Nanobody design against a Bacteroidales DUF4945 domain-containing protein

Target sequence: MKRILYFFSVMLCILAVTGCQDRDIIDFKDGVSLPPVTDLKSSLTPDNDAVLEWKLPSAIPEEIQRPLSVYVQVYKGAVLEHQISLECEPTSWEYTLKEPESKYRIVVKVQGMLKEKPYGQSDEIYSLGQTVSIN

Starting nanobody: QVKLQQSGGGLVQPGGSLRLSCAASESISRANVMGWYRQAPGNQRELVATISSNGDTYYADSVKGRFTISRDNAKNTVYLQMNNLEPGDTAVYYCNLIDFKPSYEPLNYWGQGTQVTVSS

In silico complex, binder last:
């Protein structure tokens, strides 16, 4: 028997590629999820900077480490134009719009790391995205 | 190039208090996080506290209720008030700035470090 008894835990599975198997799926503990950001809002400066502000969740599952990161995706129309991970509990970010009259959609996700890495899998976990539109 | 200049620190008895300061040499982006890390000999550097540019704070569990982070945005300065110090707080304390320049990768800056020693 392998291991959820922590001092008896043995990594049974490897990430070893066995060819065409469905091994890209990342397993997380059941019922563990990250709450999304709250109070997400945007504004424009006269210099066409989109200013984003949000609140990070104050309570998160004990399985997830702090500090949290925030993952931001910037879409211009249907095209992902930029993406970035912001570390260490950020609550704001700015993005200079290259085409200020275009429609932008900016998606903000909380990114966390599980304290106990699932064997054979990534220890990253993402919240549902919150979105603001510009134009 | 932003430079972080730390001050404060020193030797104190258990139960005592210290205040650390850290000033950035130049203006920084509106979106930023300032914070404090610490490192004892033989250990990894660990996060102590952060404060975002809009004032939201985060504290490591080991320091909650004893330490208070604050900032003065006009002076680009972050402070760490450390109360009820314990021998386990002995470490070199490093100021950190993460500058989220618009559309660029974050720029990460570190202060020179300040020794805090708590001993009877």
């Amino acid at each position: 028997m392998k291991r959820i008894l922590y001092f008896f835990s043995v990594m049974l599975c490897i990430l070893a590629v066995t060819g065409c198997q469905d091994r890209d799926i990342i397993d997380f503990k059941d019922g563990v999820s990250l709450p999304p950001v709250t109070d997400l809002k945007s504004s424009l400066t006269p210099d066409n900077d989109a200013v984003l502000e949000w609140k990070l969740p104050s309570a998160i599952p004990e399985e997830i480490q702090r500090p949290l990161s925030v993952y931001v995706q910037v879409y211009k129309g249907a095209v992902l134009e930029h993406q970035i991970s912001l570390e260490c509990e950020p609550t704001s970010w700015e993005y200079t719009l290259k085409e200020p009259e275009s429609k932008y959609r900016i998606v903000v996700k909380v990114q966390g790391m599980l304290k106990e890495k699932p064997y054979g899998q990534s220890d990253e976990i993402y919240s549902l995205g919150q979105t603001v539109s510009i134009n | 190039q932003v430079k972080l200049q730390q001050s404060g620190g020193g030797l104190v008895q258990p139960g005592g208090s210290l205040r650390l300061s850290c000033a950035a040499s130049e203006s920084i982006s509106r979106a930023n996080v300032m914070g404090w890390y610490r490192q004892a000999p033989g250990n990894q550097r660990e996060l102590v506290a952060t404060i975002s540019s809009n004032g939201d704070t985060y504290y490591a569990d080991s320091v909650k209720g004893r330490f208070t982070i604050s900032r003065d945005n006009a002076k680009n300065t972050v402070y760490l008030q450390m109360n009820n110090l314990e021998p386990g707080d002995t470490a070199v304390y490093y100021c950190n700035l993460i500058d989220f320049k618009p559309s660029y990768e974050p720029l990460n800056y570190w202060g020179q470090g300040t020794q805090v020693t708590v001993s009877s």

The site on this DUF4945 protein centres on target residues 82 to 96, where two strands flank a loop running from Cys88 to Thr91. Target Val51, Glu53 to Leu56, Arg66 and Pro67 complete it. Numbering is sequential along each chain and follows no antibody scheme, and residues belong to the binder unless marked as the target's. All structures and binding effects here are predictions, and nothing has been measured.

Round 1 makes Ala31→Pro in CDR1 and Pro102→Ile in CDR3. Provided both are present, the binder's hold is predicted to loosen sharply. Ala31 lies against target Ser92 and Trp93, and Pro102 against target Glu94, but the variant has no reliable placement. A stiffer CDR1 or a bulkier CDR3 could be responsible.

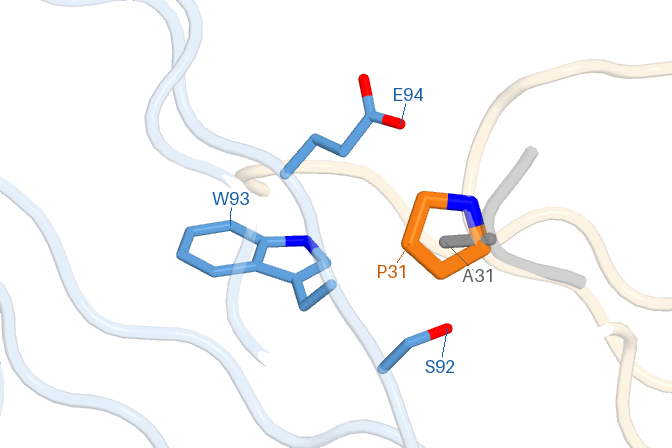
Ala31→Pro overlaid on the earlier pose near target Ser92, Trp93 and Glu94, with the old side chain gray, the new one orange and target residues blue. The close-ups each come from a single predicted structure, whose polar contacts are dashed; the description keeps to bonds found in a majority of the models.

Round 2 tries Val33→Leu in CDR1, which probably leaves the binder binding far less tightly in the model. Val33 rests on target Pro90, and with leucine no convincing complex forms. The chemistry is similar, so the longer side chain may simply lack room.

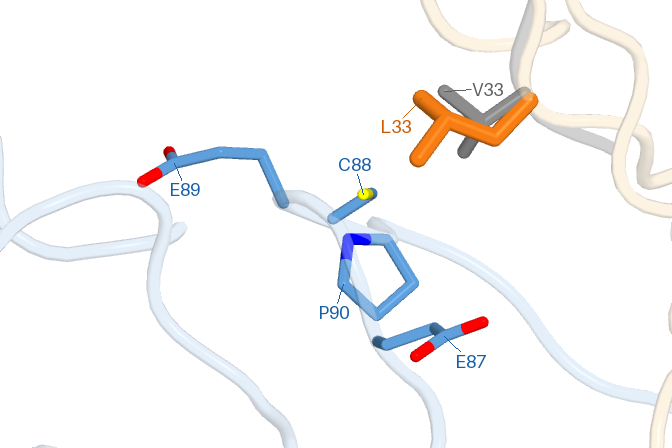
Val33→Leu overlaid on the earlier pose near target Glu87 to Pro90.

Round 3 pairs Ile98→Leu with Pro106→Asp in CDR3. What they produce is much weaker predicted binding. Ile98 sits against target Glu87 and Cys88, and Pro106 against target Ile84, while the variant's position is uncertain. Aspartate is a poor partner for isoleucine, though leucine's different branching could also matter.

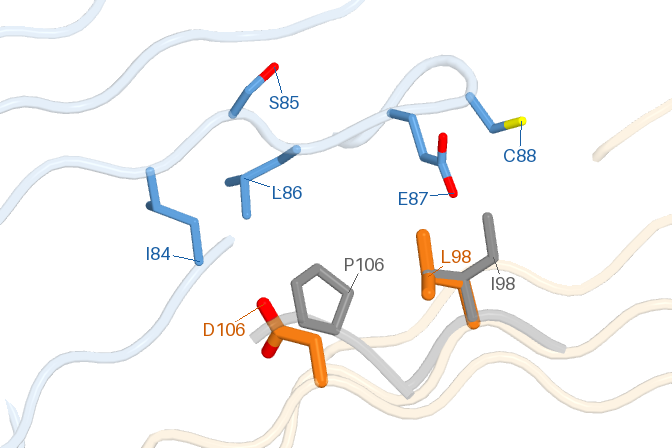
Ile98→Leu and Pro106→Asp overlaid on the earlier pose near target Ile84 to Cys88.

Round 4 makes Pro102→Gly. With it present, the hold is predicted to tighten greatly, and this becomes the best design so far. Where proline only leans on target Glu94, glycine's backbone hydrogen-bonds to target Trp93 and to the Glu94 backbone. Phe100 also gains a bond to that backbone and packs against target Trp93, while Asn54 settles against target Thr91. Glycine is small and flexible and has the backbone NH that proline lacks, which probably lets CDR3 pair with the target strand.

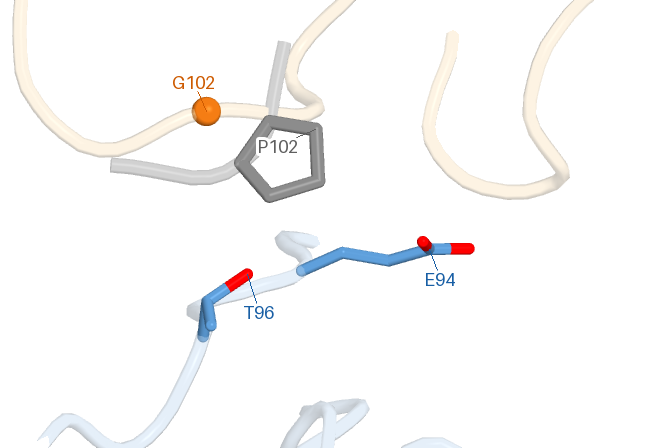
Pro102→Gly near target Glu94 and Thr96.

Round 5 combines Tyr58→Pro in CDR2 with Lys101→Gly in CDR3. The pair probably leaves the binder with a far weaker modelled grip. Tyr58 covers target Arg66 and Glu89, and Lys101 touches target Glu94 and forms a salt bridge with target Asp49. The variant gives up both side chains and cannot be placed dependably, so either loss could be the cause.

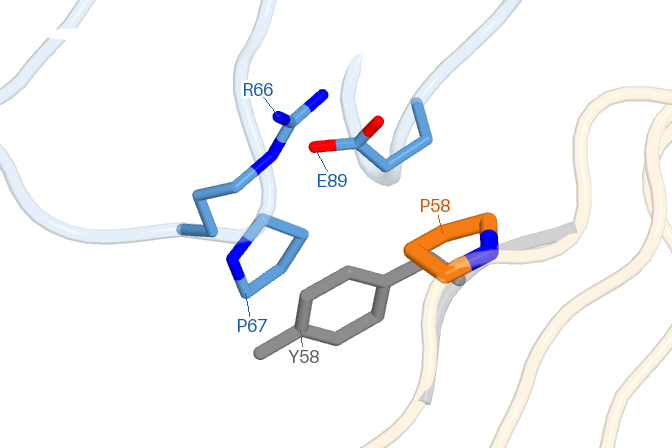
Tyr58→Pro overlaid on the earlier pose near target Arg66, Pro67 and Glu89.

Round 6 tries Asn54→Gly in CDR2, and what it produces is weaker predicted binding. Asn54 both touches and hydrogen-bonds to target Thr91, whereas glycine makes no lasting contact. Asp56 now leans on that threonine, apparently without making up the loss.

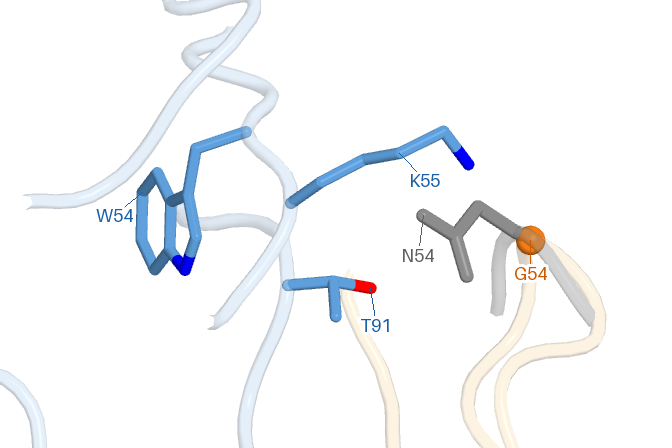
Asn54→Gly near target Trp54, Lys55 and Thr91.

Round 7 makes Asn54→Phe. Provided it is present, the hold is expected to loosen greatly. The ring lies against target Glu53 and Ser92, but the hydrogen bond to target Thr91 goes, as does Ser52's packing there. New contacts from Asp56 to target Thr91 and from Ser103 to target His82 do not compensate. This polar spot seems to suit a compact hydrogen-bonding side chain.

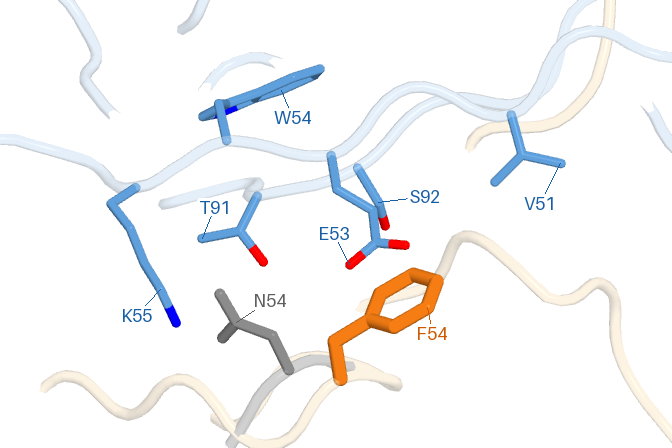
Asn54→Phe near target Glu53, Thr91 and Ser92.

Round 8 tries Ser52→Asp in CDR2, which probably leaves the binder binding much less tightly, as computed. Ser52 nestles against target Thr91 and hydrogen-bonds to it, and the variant finds no trustworthy pose. A negative charge may be unwelcome so close to target Glu89 and the loop's backbone carbonyls.

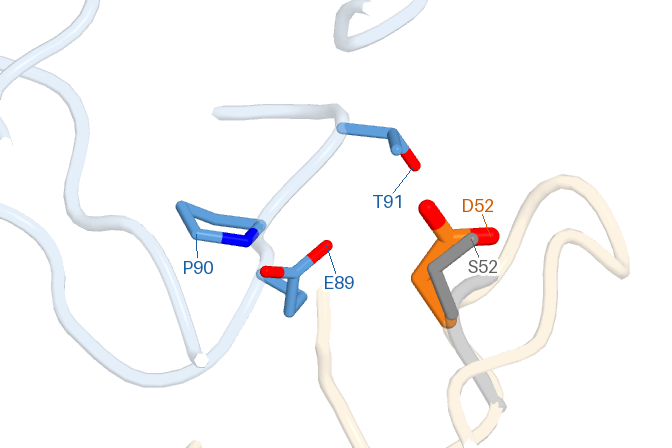
Ser52→Asp overlaid on the earlier pose near target Glu89, Pro90 and Thr91.

Round 9 joins Arg30→Glu in CDR1 with Asn54→Val. What they produce is far weaker predicted binding, with no reliable placement. Arg30 forms a salt bridge with target Glu94, which glutamate would repel, and valine cannot replace Asn54's hydrogen bond to target Thr91. Their separate costs are unknown.

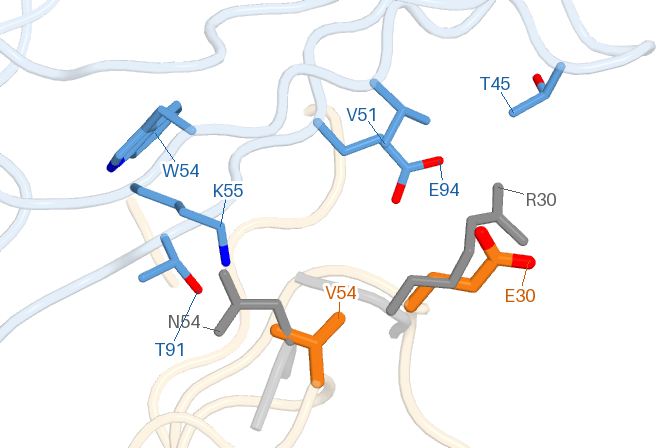
Arg30→Glu and Asn54→Val near target Val51, Thr91 and Glu94.

Round 10 makes Ser52→Asn and, in CDR3, Tyr104→Ser. With both present, the hold is predicted to tighten, and both join the best design so far. Position 52 trades its contact with target Thr91 for a hydrogen bond to the target Glu89 backbone. Unlike aspartate, asparagine is neutral and can donate such a bond. Tyr104 lies on target His82, whereas serine only grazes target Ile84.

Elsewhere, Val33 reaches target Cys88, Pro106 packs against target Ile84, and Tyr58 leaves target Glu89 and bonds to the target Arg66 backbone. Asp56 loses its salt bridge with target Lys55. The gain cannot be assigned to either change alone.

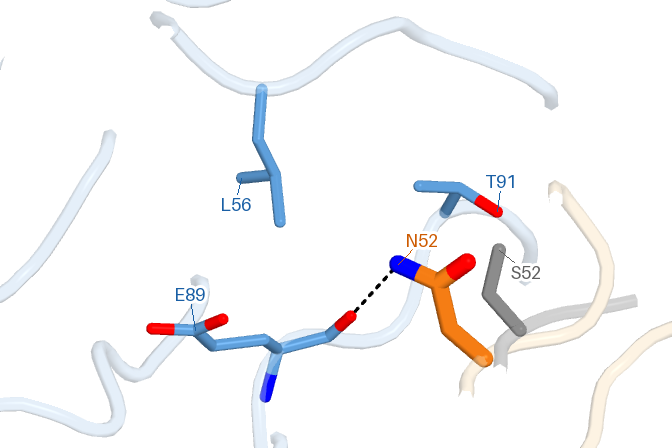
Ser52→Asn near target Leu56, Glu89 and Thr91.

Round 11 tries Asp56→Val in CDR2. It probably leaves the binder far more loosely bound in the model. Asp56 by now only brushes target Thr91, and valine makes no stable contact. Thr50 gains contact with target Cys88, but Asn54 stops packing on target Thr91 and Lys101 on target Glu94. Aspartate may help shape CDR2, since its own contact hardly explains so large a loss.

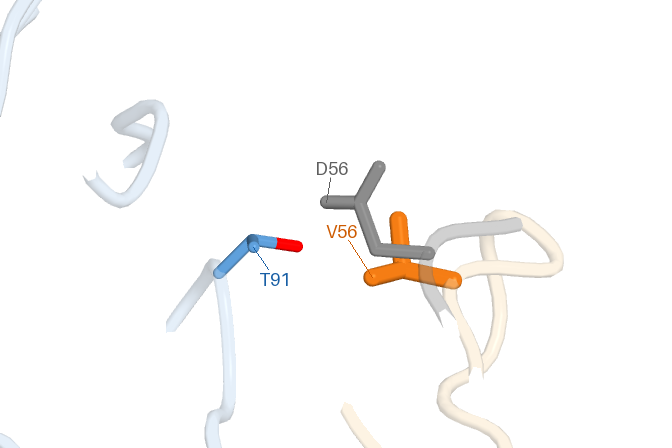
Asp56→Val near target Thr91.

Round 12 makes Tyr58→His, and what it produces is much weaker predicted binding. Histidine still lies against target Arg66 and Pro67 but lacks tyrosine's hydrogen bond to the Arg66 backbone. The smaller ring probably cannot reach as far as the tyrosine hydroxyl.

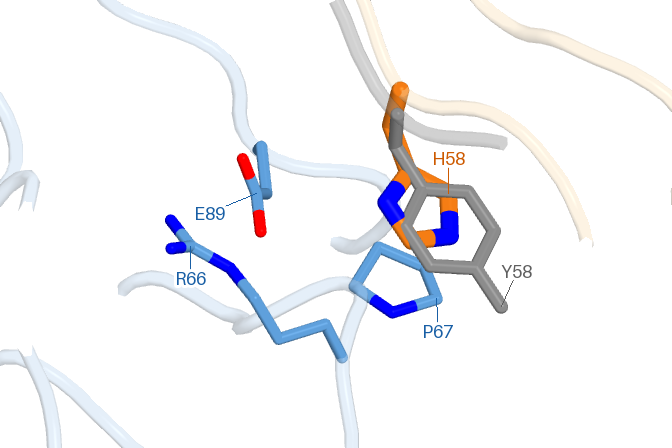
Tyr58→His near target Arg66, Pro67 and Glu89.

Round 13 pairs Ser29→Asn in CDR1 with Ser103→Ile in CDR3. Provided both are present, the hold is expected to loosen sharply. Position 29 loses a faint touch on target Glu94. Isoleucine keeps serine's backbone bond to target His82 and its contact with target Tyr95, and adds packing on His82, while Asn54 stops packing on target Thr91. These small shifts do not account for the drop.

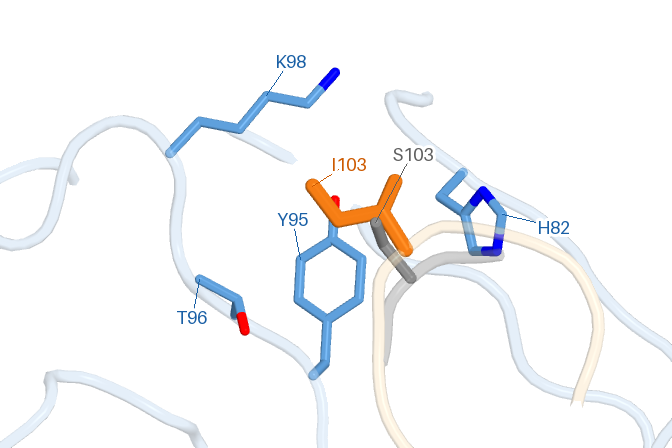
Ser103→Ile near target His82, Tyr95 and Thr96.

Round 14 tries Asp99→Ser in CDR3. It probably leaves the binder binding more tightly in the model, and it is kept in the best design so far. Neither side chain contacts the target steadily, though Thr57 gains a backbone hydrogen bond to target Arg66. The effect looks indirect, perhaps through loop shape or less negative charge near a glutamate-rich site.

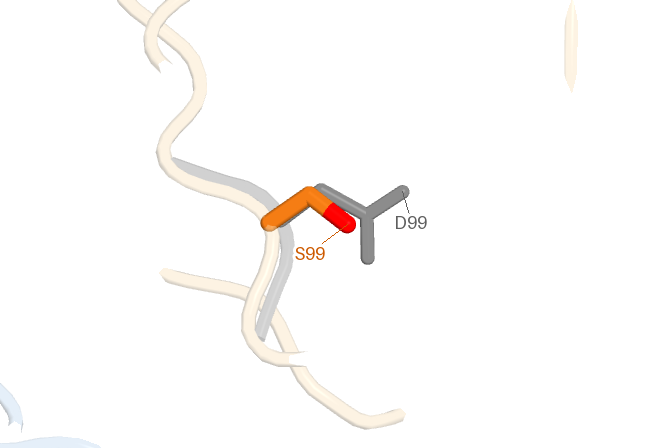
Asp99→Ser, with no target residue close enough to be drawn.

Round 15 makes Tyr58→Gln, and what it produces is weaker predicted binding. Glutamine stays against target Arg66 and Pro67 and also touches and hydrogen-bonds to target Glu89, while Ala31 picks up target Trp93. However, the bonds from positions 57 and 58 to target Arg66 disappear, Ile98 leaves target Glu87, and Pro106 leaves target Ile84. As with histidine, packing appears insufficient without the bond to the Arg66 backbone.

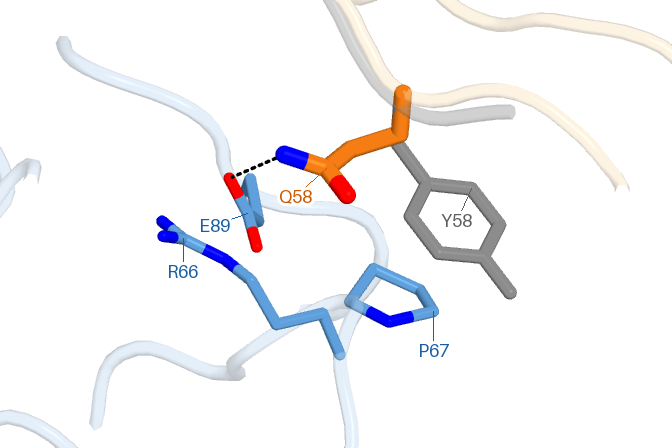
Tyr58→Gln near target Arg66, Pro67 and Glu89.

Round 16 combines Arg30→Trp with Pro106→Met. With both present, the hold is predicted to loosen greatly. Tryptophan keeps neither arginine's salt bridge with target Glu94 nor its contact with target Val51, and position 106 moves from target Ile84 to target Glu87. Ala31, Thr57 and Ile98 also lose contacts, with target Glu94, Arg66 and Glu87 respectively. Either change could drive this wider slippage.

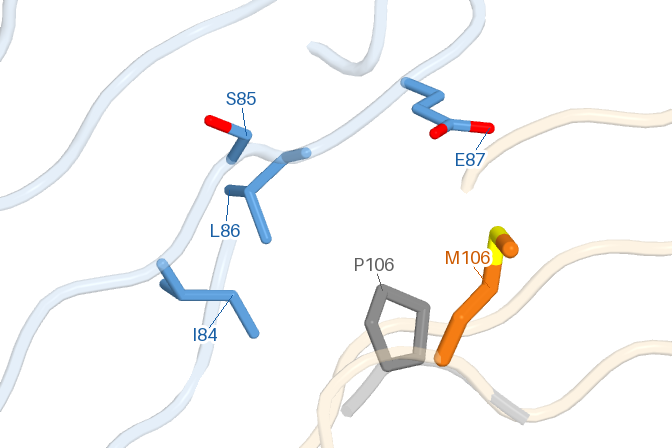
Pro106→Met near target Ile84 to Glu87.

Round 17 tries Asn52→Leu, which probably leaves the binder with a much weaker computed hold and yields no dependable pose. Leucine is close to asparagine in size but cannot bond to the target Glu89 backbone. Together with the aspartate result, this suggests that position 52 needs a neutral hydrogen-bond donor.

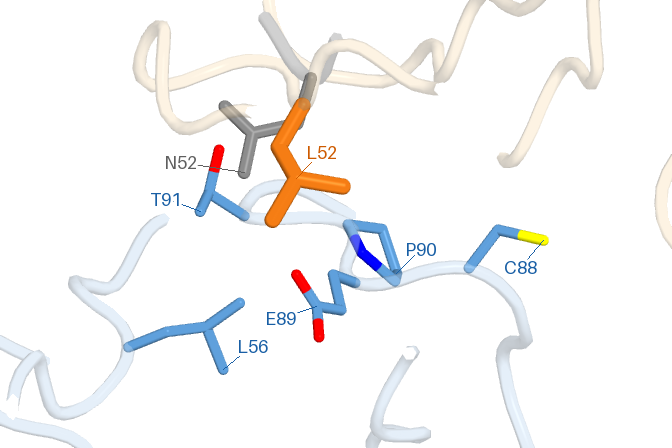
Asn52→Leu overlaid on the earlier pose near target Leu56 and Cys88 to Thr91.

The best design overall comes from round 14 and carries Ser52→Asn, Asp99→Ser, Pro102→Gly and Tyr104→Ser. Its interface is modelled with confidence, and it is predicted to bind far more tightly than the starting nanobody.

Final nanobody: QVKLQQSGGGLVQPGGSLRLSCAASESISRANVMGWYRQAPGNQRELVATINSNGDTYYADSVKGRFTISRDNAKNTVYLQMNNLEPGDTAVYYCNLISFKGSSEPLNYWGQGTQVTVSS

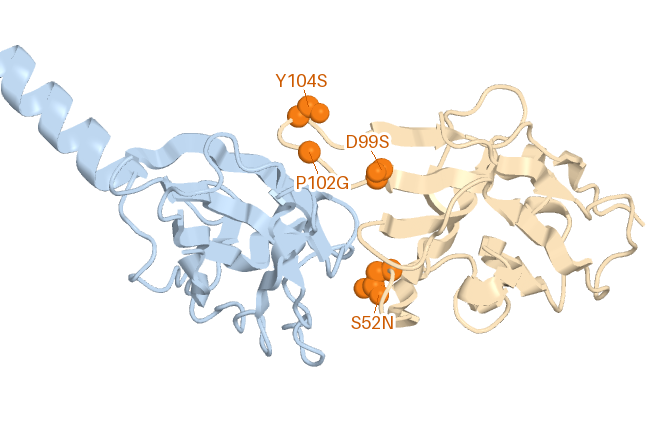
The whole final complex, with the target pale blue, the binder pale orange and side chains that differ from the start as orange spheres.

The predictions favor a binder that hydrogen-bonds to this target's backbone. In CDR3, that means glycine at 102, with its backbone and that of Phe100 paired to target Glu94. In CDR2, it means neutral polar side chains at 52 and 54 facing target Glu89 and Thr91, and tyrosine at 58 reaching target Arg66. Compact nonpolar residues complete the modelled fit, with Val33 on target Pro90, Ile98 on target Cys88 and Pro106 on target Ile84. Arg30 supplies a positive charge opposite target Glu94, although positions 30, 98 and 106 are only ever changed alongside others.

The predictions also favor serine over aspartate at 99, and aspartate over valine at 56. They argue against proline at 102, extra length at 33, an acid or a hydrophobic side chain at 52, glycine or a bulky ring at 54, and any replacement at 58 that gives up the bond to the target Arg66 backbone.